The target was a toxin from Pseudomonadota bacteria, or possibly one domain of it. Its binding site was mostly helical, with a short strand at one edge, and mixed exposed hydrophobic side chains with acidic ones.

Target sequence: MHFDRYQLTPLAEADLEEIWVYTLREWSLDQANSYIHDVIDAFEGLKDGSKRGRPTDIRAGYFKYAVGSHVIYFQEQGKNLLVIRVLHGRMDVTRHL

The binder was a nanobody (VHH) of 120 residues, which began as: DVQLVESGGGLVQPGGSLRLSCAASGDIFVVIRMGWYRQAPGKQRELVATILFPDLTRYADSVKGRFTISRDNAKNTVYLQMNSLRPEDTAVYYCNARVVNRNLTVNDYWGQGTLVTVSS

Modelled complex:
Amino acid sequence: MHFDRYQLTPLAEADLEEIWVYTLREWSLDQANSYIHDVIDAFEGLKDGSKRGRPTDIRAGYFKYAVGSHVIYFQEQGKNLLVIRVLHGRMDVTRHL
Amino acid sequence: DVQLVESGGGLVQPGGSLRLSCAASGDIFVVIRMGWYRQAPGKQRELVATILFPDLTRYADSVKGRFTISRDNAKNTVYLQMNSLRPEDTAVYYCNARVVNRNLTVNDYWGQGTLVTVSS
Repeated sequence: MHFDRYQLTPLAEADLEEIWVYTLREWSLDQANSYIHDVIDAFEGLKDGSKRGRPTDIRAGYFKYAVGSHVIYFQEQGKNLLVIRVLHGRMDVTRHL
Repeated sequence: DVQLVESGGGLVQPGGSLRLSCAASGDIFVVIRMGWYRQAPGKQRELVATILFPDLTRYADSVKGRFTISRDNAKNTVYLQMNSLRPEDTAVYYCNARVVNRNLTVNDYWGQGTLVTVSS
């Protein structure tokens, strides 16, 4: 599927901020920047169709895509891809979606 | 400590444009996010726009398509280009930044605000 754009919810923005700060504190600024670029590349790939998400069983209309240690949860809104959350793969998604 | 200094406010006619700037200085290791909020008399402060990294922006519905947020990471400066201004945009505009300080703590900071008046 090809989209014209992607957008992040406020919660997804907060998720990226937390991921970046965590990685900065645990490793380095360079590693934090590199990891966040991998996540952004996944957003771009989902937008242009080079990466495909899978339906999630948790909520109808939600899709997921794994990148690194995290899972991108998103919805399709016509030609707009809406990133809902970016959660660690071991999180209980029922509490965060 | 960290200071945010807004500039670029003023009086402008409806349909006009202004560009706001906000520079962050002080105890900064890196700036995570910058944004603009506004508060009109008698109303609560509301989000206008935020920017996380150069490509990740979010806008209030009321300004979408008219306002553009951008940042210059080398200067720790955020900009708000405001086009097609309306009387309803009249407010004090506040800069906000989420900063990693040099001791690696995370704190939010606010500027003192710059007044934008849109009037005939």

Nothing was measured in an assay, and every structure and effect on binding here was a computed prediction. Residues are numbered sequentially along each chain, not by an antibody scheme.

At the start, the binder's CDR1 loop lay against target E17, W20, V21 and L24. CDR2 reached across to target Y6, E13, I36 and I40, while CDR3 met target V21, L24 and R25. Binder R33 and R98 both formed salt bridges with target E17. Each round applied one or more swaps to the best design so far, called the reference.

Round 1 made the CDR1 swap I32L, and the resulting complex was predicted to be tighter than the starting one. Isoleucine had touched target E17, W20 and V21. Leucine kept E17 and W20, and binder F53 gained a contact with target H37. Since the two side chains are isomers, shape probably mattered, with the branch sitting better farther from the backbone. This design became the reference.

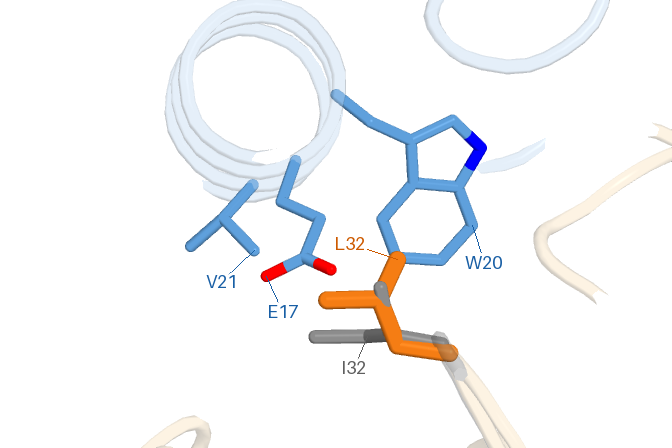
I32L beside target E17, W20 and V21, with the old side chain gray, the new one orange and target residues blue. Dashes in these pictures mark polar contacts in a single prediction; the discussion ignores those that don't recur across predictions.

Carrying L32F + L104H in round 2, the binder formed a far weaker modelled interaction than the reference. F32 still met target E17 and W20, and H104 in CDR3 kept the backbone hydrogen bond to target R25. However, binder L52 lost target L16 and E17, and binder F53 lost H37. The larger ring at 32 may have crowded CDR2, although the swaps were not tested separately.

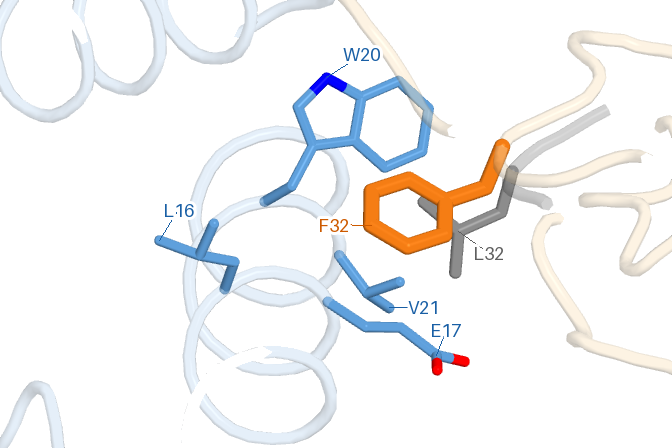
L32F beside target L16, E17, W20 and V21.

In round 3, V30T + L52H + L104Q made predicted binding worse. T30 stayed on target W20. Binder L52 had lain against target E13, L16 and E17, whereas histidine reached only E17, to which it hydrogen-bonded. Q104 lost the hold on target R25. A new hydrogen bond need not repay lost packing, since polar groups must shed water to form it, but any of these swaps could have contributed.

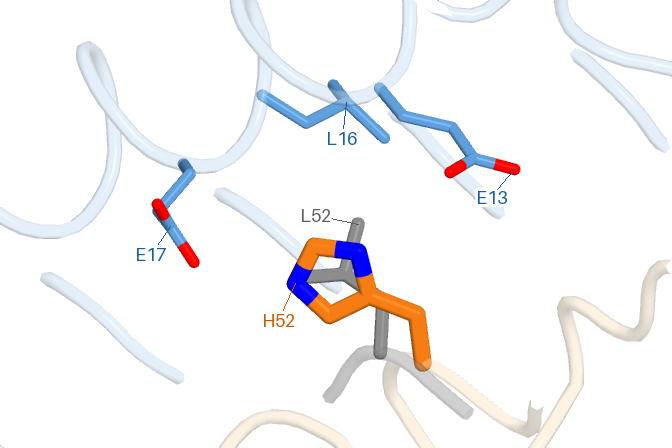
L52H beside target E13, L16 and E17.

The complex bearing L32V + L52M + V106M, in round 4, was expected to be looser than the reference. V32 retained target E17 and W20, and M106 retained V21, but M52 missed target L16 and binder F53 slipped off H37. The shorter valine perhaps filled its space less well, though the contacts did not single out a cause.

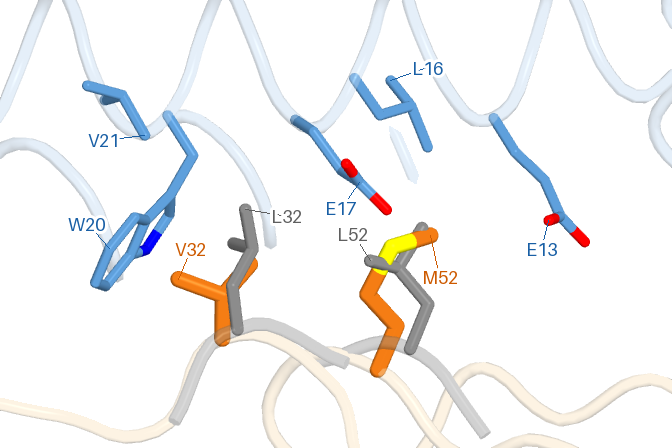
L52M and L32V with target E13, L16, E17, W20 and V21.

With L32Y + L56V + L104E in round 5, the computed interaction was weaker than the reference's. Y32 kept leucine's partners, V56 in CDR2 traded target Y6 for L8, and E104 only grazed target R25, where there had been a backbone hydrogen bond. Opposite charges placed nearby thus produced no salt bridge. Binder L52 and F53 also lost some packing, leaving the blame unassigned.

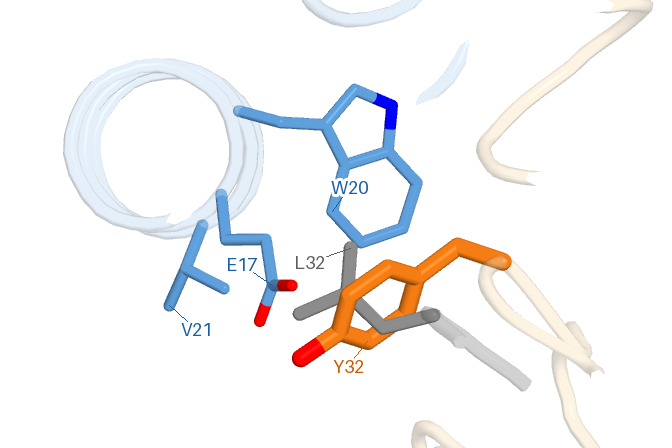
L32Y beside target E17, W20 and V21.

Round 6 introduced R33K + V100L, which made predicted binding far worse. In the reference, binder R33 paired with target E17, and V100 in CDR3 brushed target W20, V21 and L24. The variant could not be placed reliably on the target, so its contacts were unknown. Lysine keeps the charge but lacks arginine's reach and flat hydrogen-bonding head, a possible but unproven explanation.

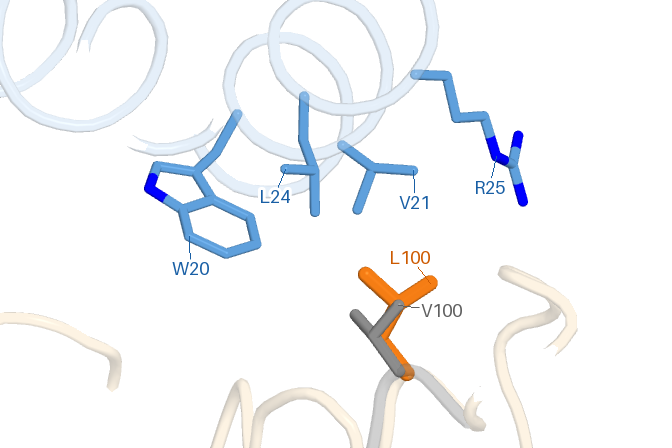
V100L with target W20, V21, L24 and R25.

In round 7, the complex with V30S + D55R + L56I was predicted to be tighter than the reference. Binder D55 had lacked a lasting partner, but arginine lay against target I40 and formed a salt bridge with D41. I56 added target L8 and F43 to Y6 and I40, S30 stayed on W20, and binder R58 gained a hydrogen bond to the target's L8 backbone. Both charge matching and fuller hydrophobic packing plausibly helped. All three swaps were carried forward.

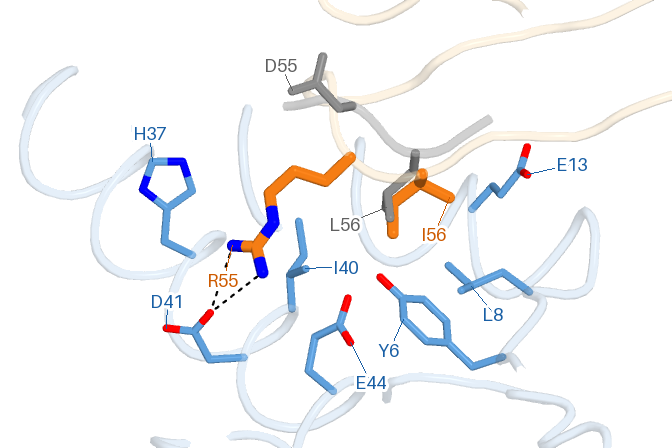
L56I and D55R with target Y6, L8, H37, I40 and D41.

Carrying F29L + I56F in round 8, the binder formed a weaker modelled interaction than the new reference. In CDR1, binder L29 kept target L24 but lost the target's own L29. F56 kept all of isoleucine's partners and added target L16. Touching more residues does not guarantee a better fit, and the ring may have been too bulky, though its effect was not isolated.

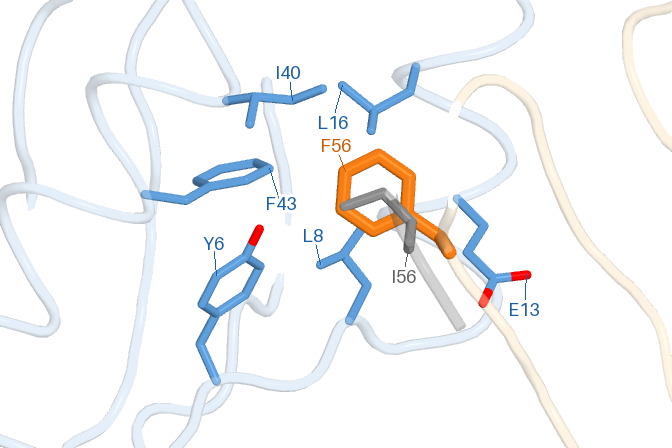
I56F among target Y6, L8, L16, I40 and F43.

In round 9, R98K left predicted binding about the same. Lysine at this CDR3 position preserved the salt bridge with target E17, suggesting that either positive side chain could serve here. The reference kept its arginine.

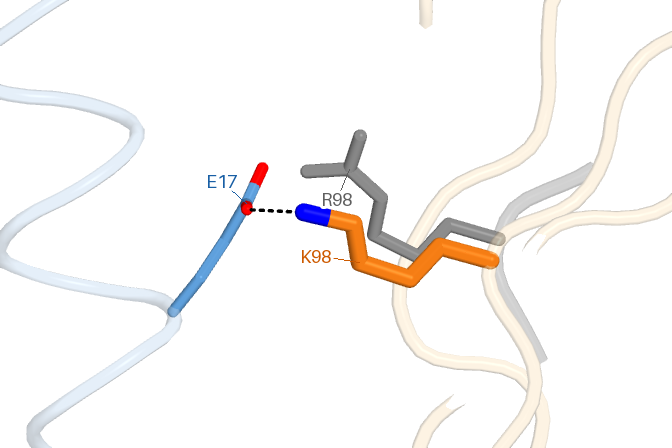
R98K beside target E17.

The complex bearing P54G + L104K, in round 10, was computed to be far tighter than the reference. Neither proline nor glycine at CDR2 position 54 touched the target consistently, and K104 kept leucine's backbone hydrogen bond to target R25. Binder R55 gained packing against target H37, which hardly explained so large a change. Glycine may have let CDR2 relax, or lysine may have suited the acidic site. Both swaps entered the reference.

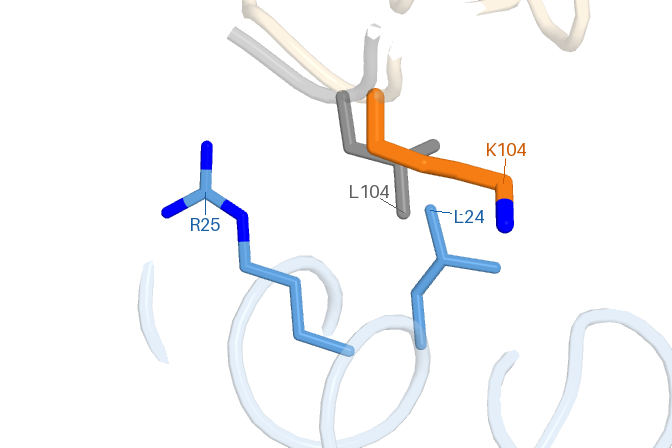
L104K beside target L24 and R25.

With L52M in round 11, the predicted interaction roughly matched the reference's. Methionine held target E13 and E17 but missed L16, while small contacts shifted in CDR1 and CDR3. This tolerance hinted that the loss in round 4 had come from the other swaps, although the surrounding sequence had since changed. Leucine stayed.

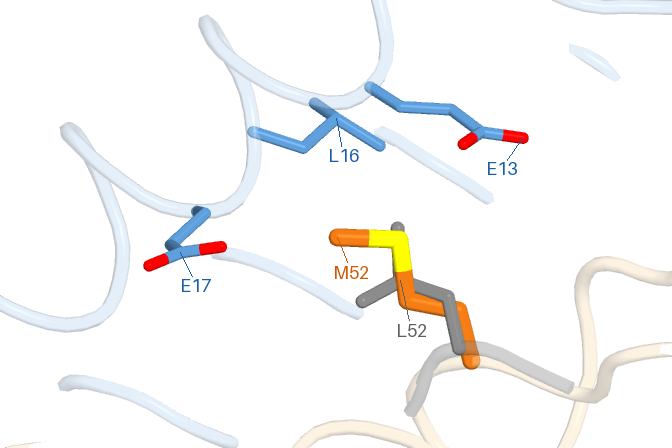
L52M beside target E13, L16 and E17.

Round 12 brought L52A + R58G, which made the binder bind worse in the prediction. Alanine no longer reached target E13, L16 or E17. Glycine gave up arginine's salt bridge with target E13, its packing against P10 and its hydrogen bond to the L8 backbone. Stripping these CDR2 side chains probably removed useful interactions, in unknown shares.

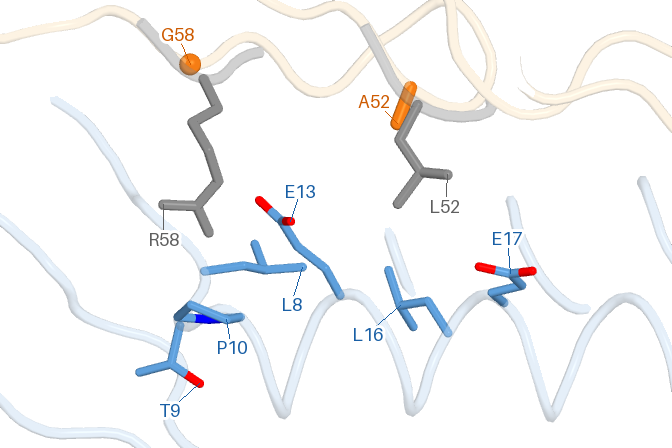
R58G and L52A with target L8, P10, E13, L16 and E17.

In round 13, the complex with F29L + T57I was expected to be about as tight as the reference. Binder L29 again touched target L24 without reaching target L29, and CDR2 position 57 had no lasting contact as either threonine or isoleucine. The aromatic ring at 29 therefore seemed dispensable, but the reference was unchanged.

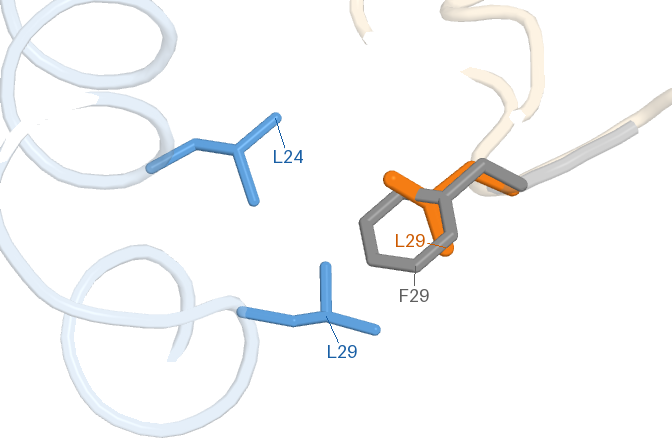
Binder F29L beside target L24 and L29.

Carrying R33V + F53I + V100Y in round 14, the binder formed a far weaker predicted interaction than the reference. V33 touched target E17 but could not pair with its charge. Binder F53 had spanned target L16, W20, I36 and I40, while isoleucine reached only W20 and I36. Y100 added target V21 and R25. The lost salt bridge and ring were the likeliest causes, particularly as covering a carboxylate with a nonpolar group tends to be costly.

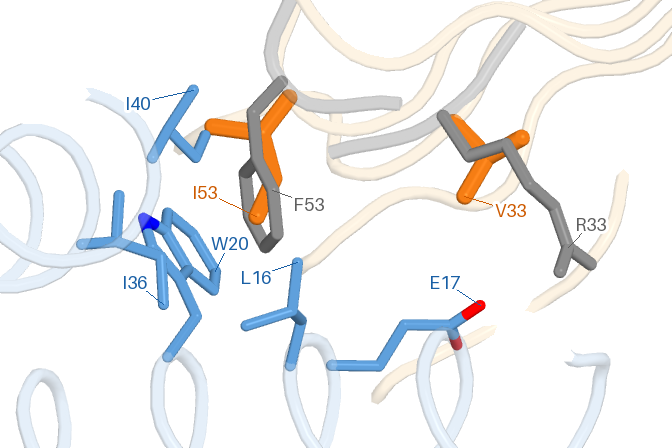
F53I and R33V with target L16, E17, W20, I36 and I40.

In round 15, V100W made no clear difference to modelled binding. Tryptophan added target V21 and R25 to valine's W20 and L24, but binder V106 lost V21 and binder F53 traded I40 for E17, so gains and losses may have cancelled. Tolerance of a large ring here pointed further toward positions 33 and 53 as the trouble in round 14. The swap was not kept.

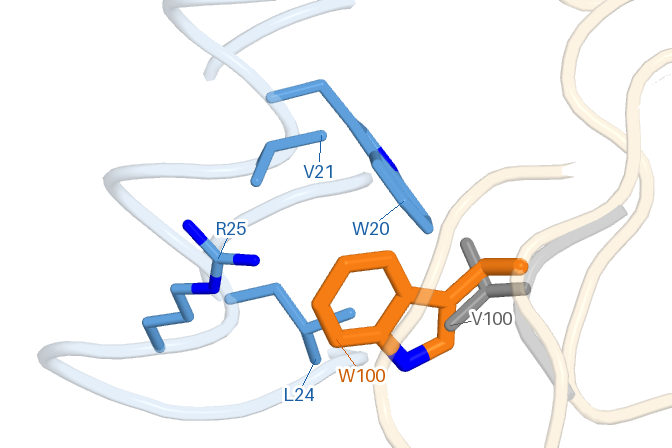
V100W beside target W20, V21, L24 and R25.

The complex bearing F29L + V100A, in round 16, was predicted to be tighter than the reference. This time binder L29 reached both target L24 and target L29. A100 kept target W20 and released L24, while binder K104 settled against target L24 and R25. Alanine may have left its neighbours room to fit more closely, but it was never tried alone, and tryptophan's tolerance argued against a simple size rule. Both swaps were carried forward.

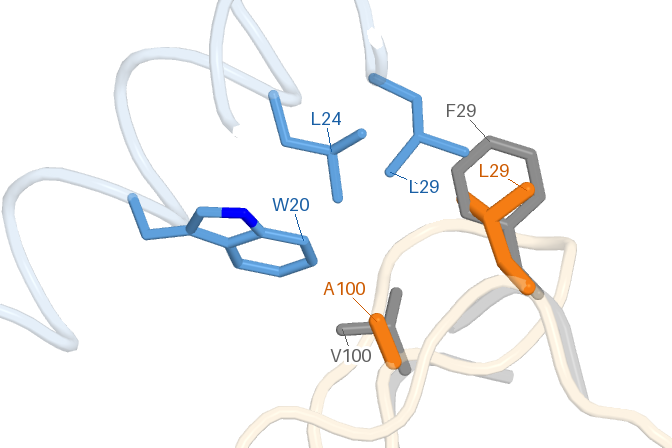
Binder F29L and V100A with target W20, L24 and L29.

With K104R in round 17, the computed interaction was about as strong as the reference's. Arginine kept the packing against target L24 and the backbone hydrogen bond to R25. It added a hydrogen bond to the L24 backbone but lost packing against R25, apparently an even trade. Lysine stayed.

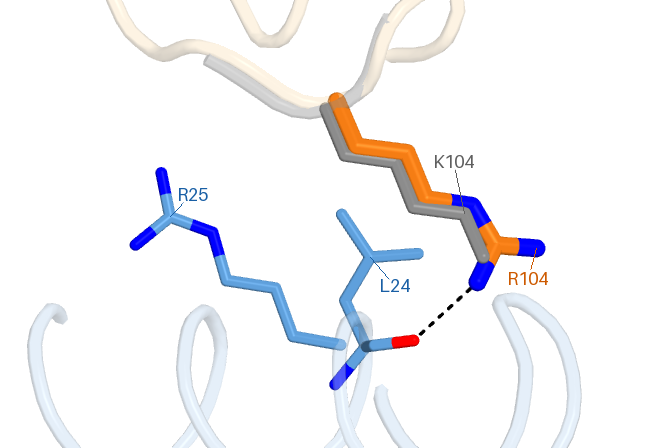
K104R beside target L24 and R25.

The best design overall came from round 16 and was predicted to bind far better than the starting nanobody. It carried F29L + V30S + I32L + P54G + D55R + L56I + V100A + L104K.

Final sequence: DVQLVESGGGLVQPGGSLRLSCAASGDILSVLRMGWYRQAPGKQRELVATILFGRITRYADSVKGRFTISRDNAKNTVYLQMNSLRPEDTAVYYCNARVANRNKTVNDYWGQGTLVTVSS

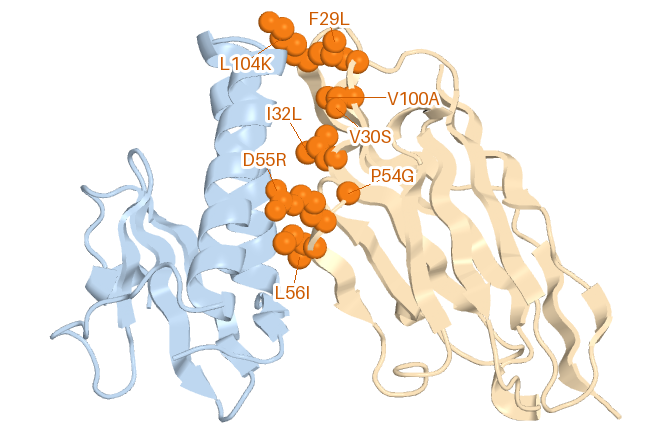
The whole final complex, with the target pale blue, the binder pale orange and side chains that differ from the start as orange spheres.

Taken together, the predictions favored a binder that met the target's acidic residues with positive charge: R33 and either arginine or lysine at 98 against target E17, R58 against E13, and R55 against D41. Among these charges they favored well-fitted hydrophobic side chains: leucine at binder position 32 against target E17 and W20, leucine or methionine at 52, phenylalanine at 53 across target L16, W20, I36 and I40, and isoleucine at 56 against target L8, I40 and F43. Glycine at 54 with lysine at 104, and leucine at 29 with alanine at 100, were favored as pairs, with arginine also acceptable at 104.

The predictions disfavored designs that replaced binder R33 or F53, cut back L52 and R58 together, or put aromatic rings at 32 or 56, although each of those warnings came from combined swaps. Extra bulk at 100 brought no predicted gain, even when it touched more of the target.